The starting design is a 91-residue minibinder that lays a strand and a helix against a polymerase beta nucleotidyltransferase domain-containing protein from Chloroflexota. All structures and changes in binding described here are computed, and none has been confirmed by measurement.

Target sequence, possibly a single domain: MSHHISPEQLARYRETHRKRREARARALAARREQAWAEARKAARLLKEEFGAQRVVLFGSLVREGGRFFDERSDIDLAVWGMGWRDLLRAWSRLNASPFTFAFDVMLIEDARPSLRERIEHEGVNL

Starting binder: MDLLEVLRRRFAPFIVDESDDFVVIRIGRYRIVVERSPDPERPGEYSYYLRLSAYRASDRPYPSAGFGRATRLSEEAIPALLEFIDDLVAR

Modelled complex:
């Protein structure tokens, strides 16, 4: 059962929550920028060291301006021109230093048709 | 032979959880989950799915759960996965 809050206490409560919401929004925006920077670095690694012909960023970082990308979100990459051995090795590299985000890397050949269409429609070539 | 049985025989000391339909292998910071389900297009056969996670040495505000998207294993993927796990064991 909630206790009573005076008008003055309610005003302080609302202001504190507004400031917290704004601070969180700024932190998530900065995190999205960092995630984009790491995604571009990962794409260079995939192309230069693992022979990827094409790398597409998709998923929550891209959809709706990254609205649903949060502290627990993976960076989702689809790759062309790699085999499974290179995929597993690349995944291990991307999920270690100096990268700080979790990466989920998928061969486009393994995507179901509906997911492949989404990647082609909504994804960003890197 | 069933991929789960191959994993059970080959990597028994590293299995931390299992059932008829999945095996969980833990080696250091890596967690490897292989699941099977009946293949709707091939009666009597199974499709296999891989989920990999790794806890990183560098700090993050939140630990990566490391559970990526479950990925269907093609026949080419199976030897690559076994080699990858062998390499993790060998360190």
């Amino acid at each position: 059962m909630s206790h009573h809050i005076s008008p003055e206490q309610l005003a302080r409560y609302r202001e504190t929550h507004r400031k917290r919401r704004e601070a969180r929004a700024r932190a998530l925006a900065a995190r999205r920028e960092q995630a984009w920077a790491e995604a571009r670095k990962a794409a260079r690694l995939l192309k230069e060291e693992f022979g990827a012909q094409r790398v597409v960023l998709f998923g929550s970082l891209v959809r709706e301006g990254g609205r649903f990308f949060d502290e627990r979100s993976d960076i989702d990459l689809a790759v062309w021109g790699m085999g499974w051995r290179d995929l597993l090795r690349a995944w291990s590299r991307l999920n270690a230093s100096p990268f700080t985000f979790a990466f989920d890397v998928m061969l486009i050949e393994d995507a179901r048709p509906s997911l492949r269409e989404r990647i082609e429609h909504e994804g960003v070539n890197l | 032979m069933d991929l789960l049985e191959v994993l059970r025989r080959r990597f028994a000391p590293f299995i931390v959880d299992e059932s008829d339909d999945f095996v969980v292998i833990r080696i250091g910071r890596y967690r490897i989950v292989v699941e099977r389900s009946p293949d709707p297009e091939r009666p009597g056969e199974y499709s296999y799915y891989l989920r990999l996670s790794a806890y990183r040495a560098s700090d993050r505000p939140y630990p990566s759960a490391g559970f990526g998207r479950a990925t269907r294993l093609s026949e080419e993927a199976i030897p690559a996965l076994l080699e990858f796990i062998d390499d993790l064991v060998a360190r």

The interface centres on a target helix with two tryptophans. Binder residues L50, T71, L73, A77 and A80 surround the target's W84, while Y30, L52, A54 and F84 meet its W91. Nearby, the binder's E83 forms a salt bridge with target R85, and its R56 hydrogen-bonds to the target backbone.

## Trial 1: F67L, A80H

This pair of binder substitutions ranks worse than the start. Position 67 has no lasting contact either way. A80 touches target W84 and R85, whereas histidine keeps only R85, so the larger side chain may fit poorly beside the tryptophan.

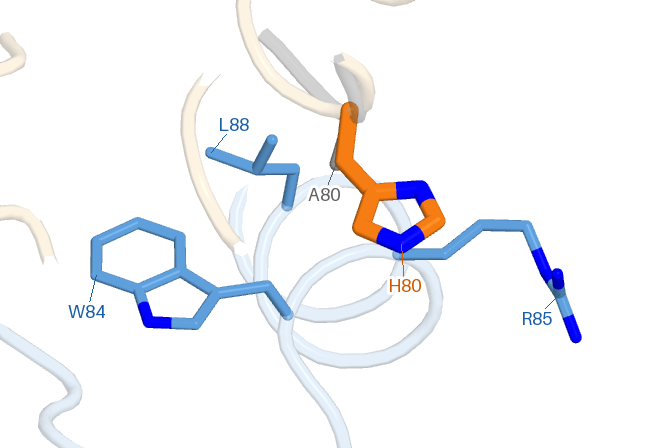
A80H near W84, R85 and L88, with the old side chain gray, the new one orange and target residues blue. Here and below, any dashes link polar atoms that lie close in one sampled model; a bond that most other predictions lack is treated as absent in the text.

## Trial 2: L73D, E83Y

L73D with E83Y is predicted to be very harmful, and the model cannot place the binder reliably. Aspartate replaces a leucine that lay against target W84, and tyrosine removes the charge that paired with target R85. Either could be responsible.

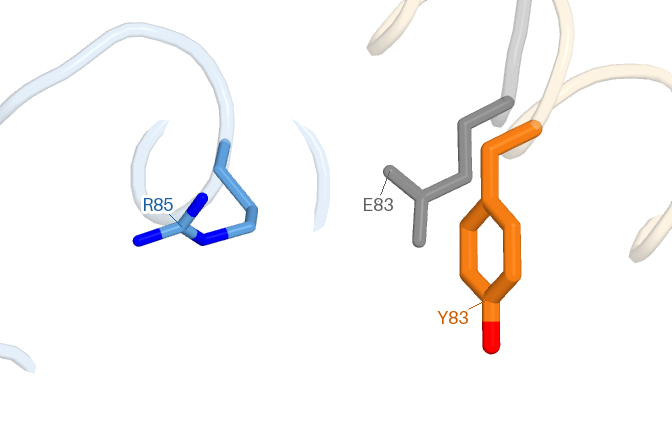
E83Y beside target R85.

## Trial 3: Y49W, D87E

Y49W and D87E outperform the start in silico and are carried forward. The contacts explain little: position 49 makes no consistent contact, and the longer glutamate only grazes target R89, though their charges are complementary.

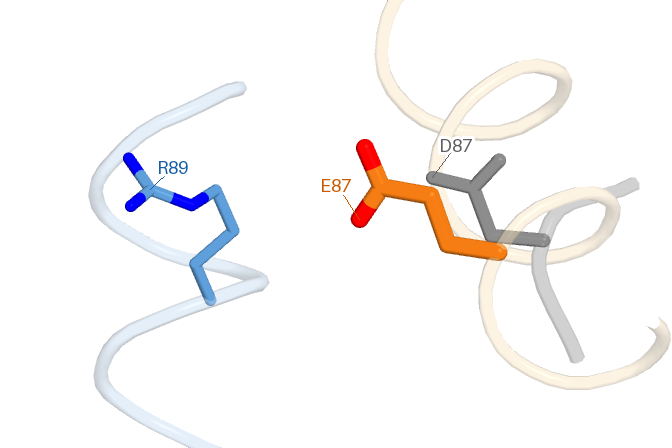
D87E beside target R89.

## Trial 4: A54L, T71Q

Adding A54L and T71Q is predicted to tighten binding, making this the best design so far. Leucine keeps alanine's contact with target W91 and extends to N95 and A102. Glutamine retains target W84 and D110, adds M106, and hydrogen-bonds to the backbone of V105 and L107. Both longer side chains seem to fill available room.

The binder also moves. Its W49 now meets target R112, its R51 pairs with target D104, and its R56 trades the backbone of target F101 for that of R72.

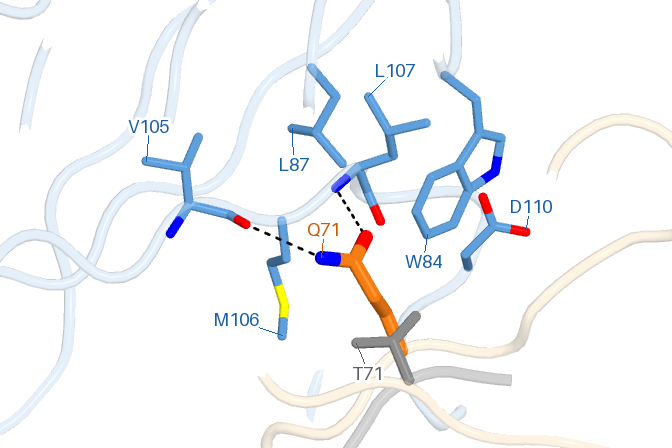
T71Q among target W84, V105, M106, L107 and D110.

## Trial 5: L54E, F67H, R69V, P79D

With L54E, F67H, R69V and P79D, the binder is far less likely to bind, by the model. Glutamate only brushes target W91, probably a poor exchange for leucine beside an aromatic ring. The binder repositions: residue 67 leaves target R112, and residue 69 abandons a salt bridge with target D76 for W84, L87 and W91. D79 finds no partner.

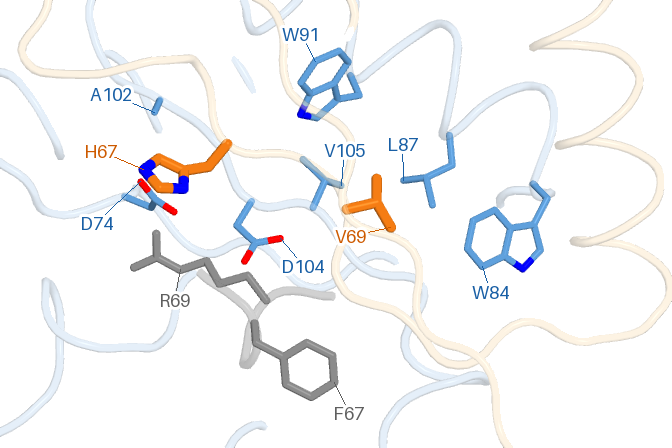
R69V and F67H near target W84, L87 and W91, with the old binder overlaid on the new pose.

## Trial 6: W49D, L52V, F67W, R69D

W49D, L52V, F67W and R69D together rank far worse. V52 still touches target W91, but the aspartates lose their predecessors' contacts with target R112, D76 and L115. W67 settles against the target's tryptophan-bearing helix in an altered pose, which apparently does not make up for the losses.

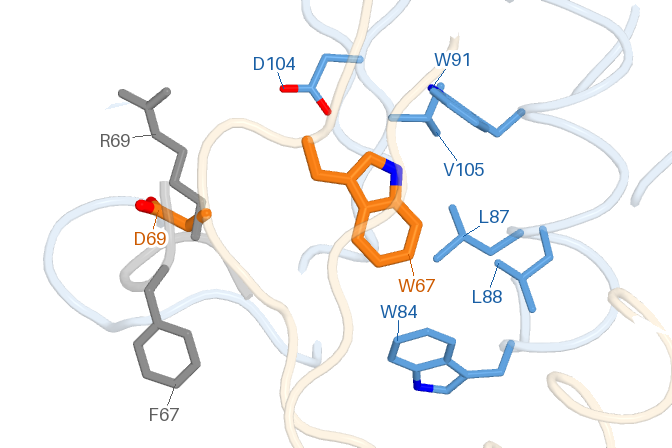
R69D and F67W near target W84, L88 and W91, with the old binder overlaid on the new pose.

## Trial 7: R29H, R69N, L73F, E83K

The combination of R29H, R69N, L73F and E83K underperforms in silico. Lysine puts a positive charge where glutamate paired with target R85, a plausible penalty. N69 exchanges the salt bridge to target D76 for a hydrogen bond to D104. F73 keeps target W84, while H29 loses a faint touch on target N95.

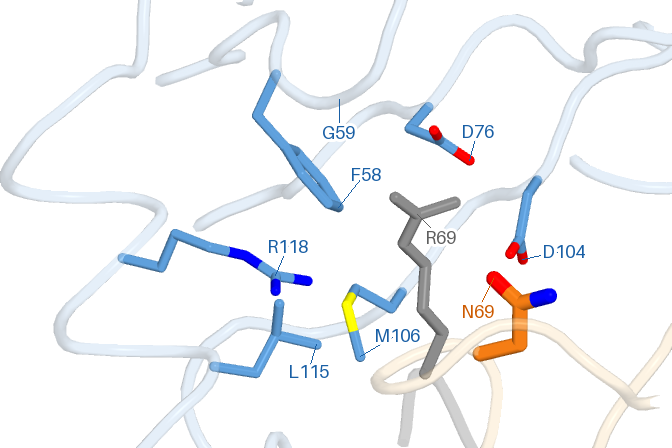
R69N near target D76, D104 and L115.

## Trial 8: Y62D, R69Y

Y62D with R69Y is predicted to be harmless, but no improvement, and is not kept. Position 62 stays out of contact. Arginine 69 paired with target D76 but sat near the positive R63 and R118. Tyrosine instead rests against target F58, D76 and L115, and hydrogen-bonds to R118 and, through its backbone, D104. Losing the binder's R51 salt bridge and F67 contact may offset these gains.

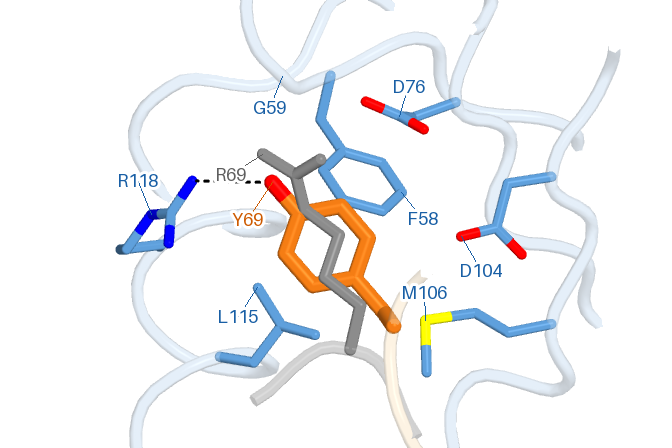
R69Y near target F58, D76, L115 and R118.

## Trial 9: L52Q, S53P

L52Q and S53P rank far worse, and no dependable complex emerges. Glutamine puts a polar group where leucine met target W91. Proline lacks a backbone NH and may disrupt the binder strand that presents this surface.

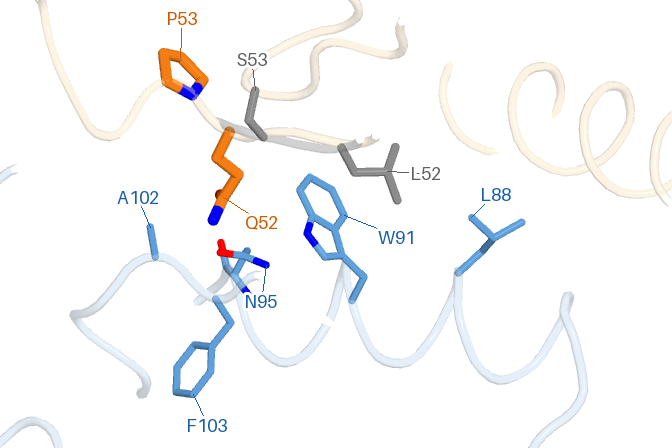
L52Q and S53P near target L88, W91 and N95, with the variant overlaid on the earlier pose.

## Trial 10: S53W, A77W

Introducing S53W and A77W is predicted to be very harmful, leaving the binder's position uncertain. S53 only skimmed target W91, and A77 sat against target W84. One or both sites may lack room for tryptophan.

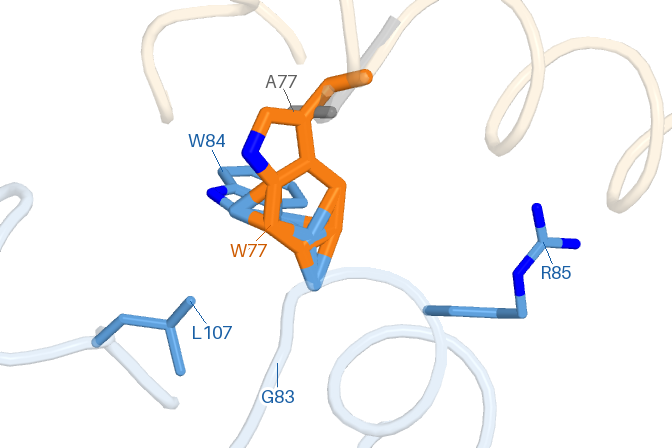
A77W near target W84, R85 and L107.

## Trial 11: Y30V, A77M, L81I, E83L

The variant with Y30V, A77M, L81I and E83L is predicted to bind much more weakly. Valine loses tyrosine's contact with target W91 and hydrogen bond to S92, and L83 cannot form the salt bridge to target R85. These losses are plausible causes, since M77 and I81 keep roughly the old contacts.

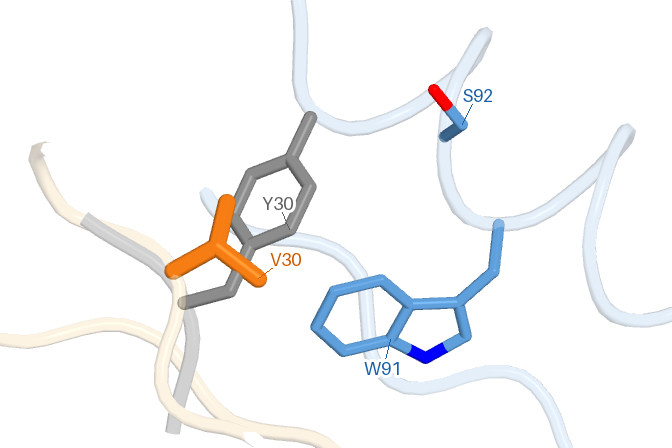
Y30V beside target W91 and S92.

## Trial 12: P63A, R69Y

P63A with R69Y ranks about level with the best design so far, which stays in place. Position 63 is out of contact. Tyrosine again covers target F58, D76 and L115, here with M106 too, and again the binder's R51 and F67 lose their partners, suggesting a similar trade.

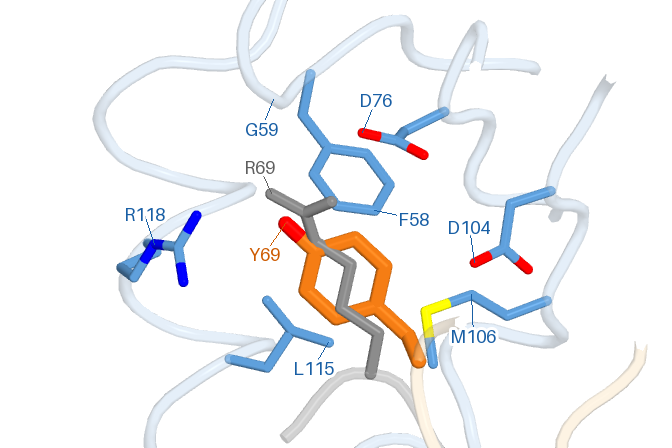
R69Y near target F58, D76, M106 and L115.

## Trial 13: W49E, S53M

W49E and S53M underperform badly in silico. Glutamate might seem suited to target R112, but it loses the contact tryptophan made, so a broad ring may matter more here than opposite charge. M53 still only skims target W91, and the binder moves, separating its L54 from target A102.

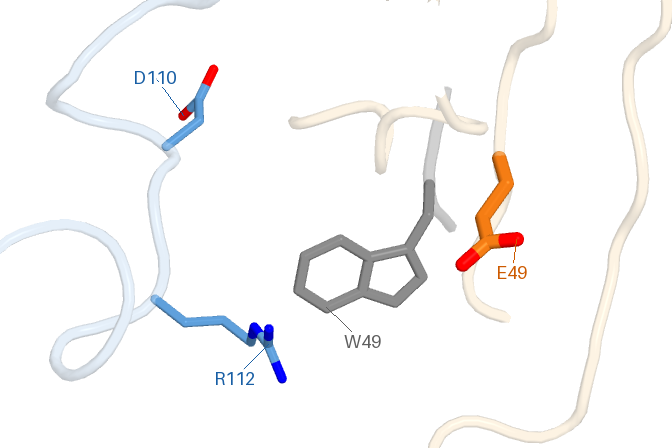
W49E near target D110 and R112.

## Trial 14: G68Q, R69W

G68Q plus R69W makes binding less likely, by the model. Tryptophan covers target F58, D76 and L115 as tyrosine did, but without a hydrogen bond to D104. Q68 adds only a glancing contact with target R118, and replacing glycine may strain the binder loop.

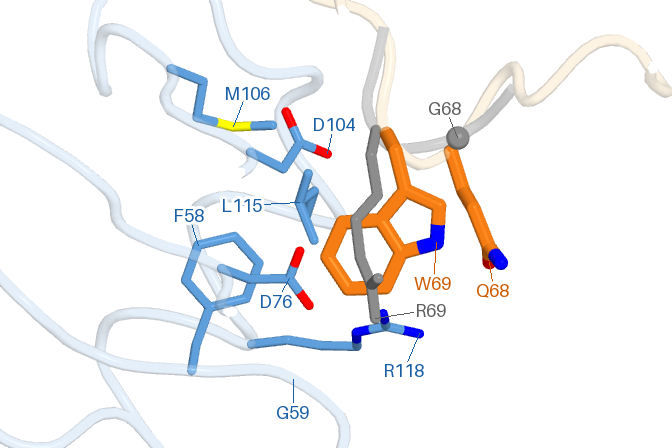
R69W and G68Q near target F58, D76, L115 and R118.

## Trial 15: R29N, E87L

R29N and E87L rank far worse. Only faint contacts, with target N95 and R89, vanish at these positions, which hardly explains so large a drop. The cause may be indirect, as the binder's R51, L54 and F67 also lose contacts.

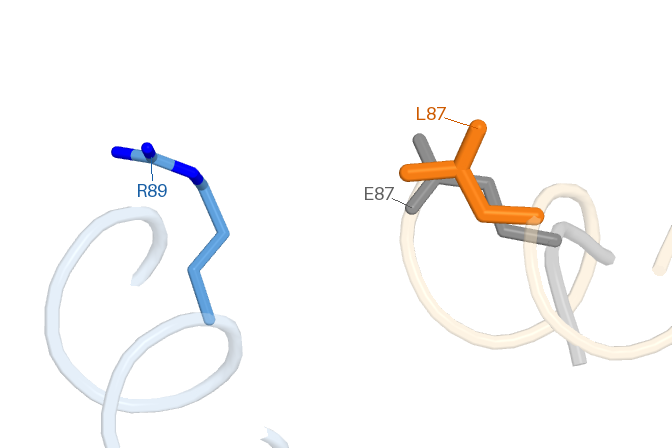
E87L beside target R89.

## Trial 16: R56K, R69V, A80K, R91K

R56K, R69V, A80K and R91K are predicted to be very harmful together, and yield no reliable binding arrangement. R56 held the target's R72 backbone and D74, which lysine may not reproduce, and V69 cannot pair with target D76. K80 brings bulk and positive charge to a site beside target R85. R91 had only grazed target S92.

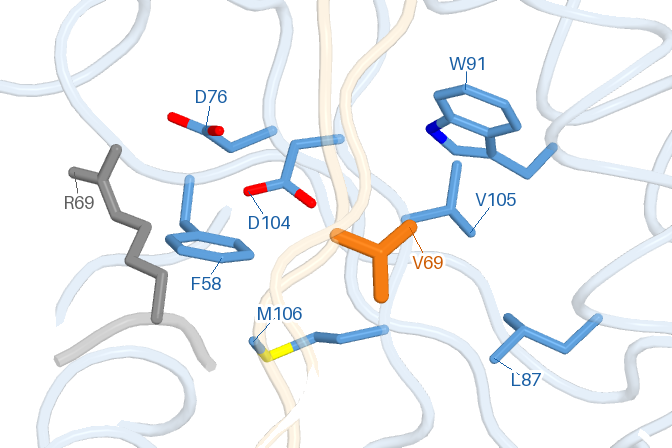
R69V near target F58, D76 and D104, with the variant overlaid on the earlier pose.

## Trial 17: Y30R, R51T, R69Y, Q71M

Y30R, R51T, R69Y and Q71M outperform the best design so far in silico, and all are kept. Methionine gives up glutamine's hydrogen bonds to nestle among target W84, L87, M106 and L107, a hydrophobic patch that should suit it. Y69 spans target F58, D76, M106 and L115, with hydrogen bonds to D104 and R118.

R30 keeps target W91 without the hydrogen bond to S92, and T51 forgoes the salt bridge to target D104. Since the earlier R69Y variants only broke even, the gain probably depends on its companions here.

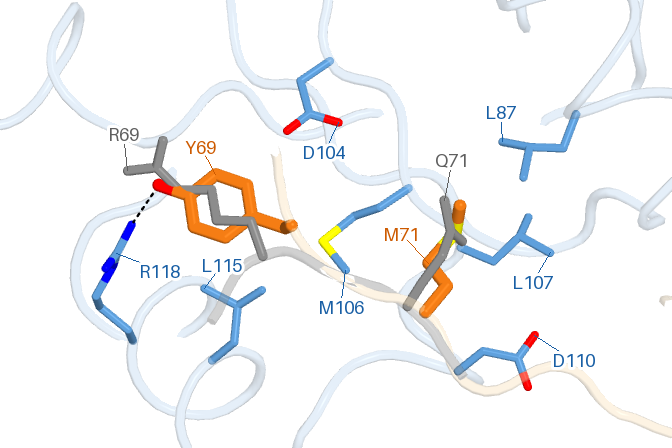
R69Y and Q71M near target L87, M106, L107, L115 and R118.

## Trial 18: M71K, A77M

M71K with A77M is predicted to bind far more weakly. Lysine gains a salt bridge to target D110 but leaves L87, M106 and L107, suggesting that the charge pair cannot replace hydrophobic contact. M77 still touches target W84, although its bulk may contribute. The binder shifts, pulling its Y69 off target F58 and D76.

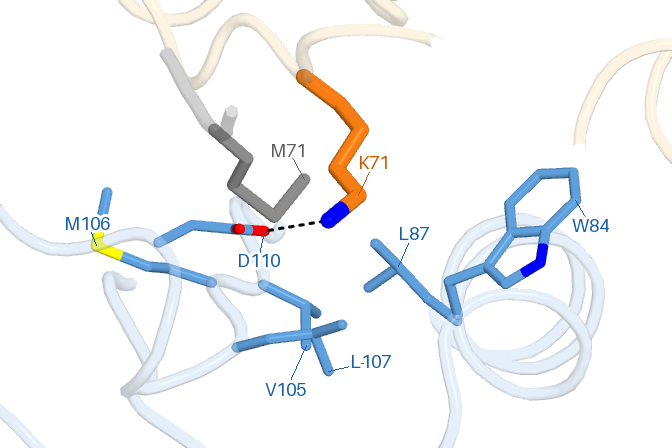
M71K near target W84, L87, M106, L107 and D110.

## What the target wants

The best design overall comes from trial 17 and ranks far better than the start, with a confidently predicted interface. It carries Y30R, Y49W, R51T, A54L, R69Y, T71M and D87E.

Final binder: MDLLEVLRRRFAPFIVDESDDFVVIRIGRRRIVVERSPDPERPGEYSYWLTLSLYRASDRPYPSAGFGYAMRLSEEAIPALLEFIDELVAR

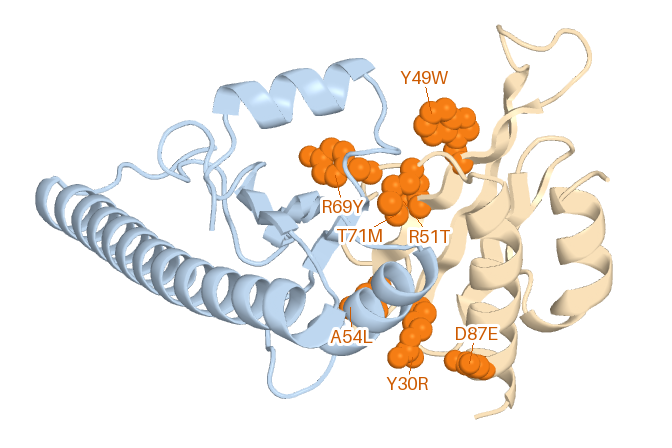
The final complex, with the target pale blue, the binder pale orange and side chains that differ from the start as orange spheres.

The predictions favor hydrophobic cover for both target tryptophans. Around W84, that means binder L50 and L73, small alanines at 77 and 80, and a methionine at 71 that also reaches target L87, M106 and L107. Around W91, it means binder L52, L54 and F84, with a long side chain such as arginine or tyrosine at 30.

At the edges, the predictions favor binder W49 against target R112, Y69 across the target's F58 and L115 patch, R56 at the target's R72 backbone, and glutamates at 83 and 87 near target R85 and R89.

Substitutions always came in groups, so the warnings for single positions are inferences. The model disfavors variants with acids at binder positions 49, 54 or 73, glutamine at 52, lysine at 71, larger residues at 53, 77 or 80, proline at 53, or no negative charge at 83.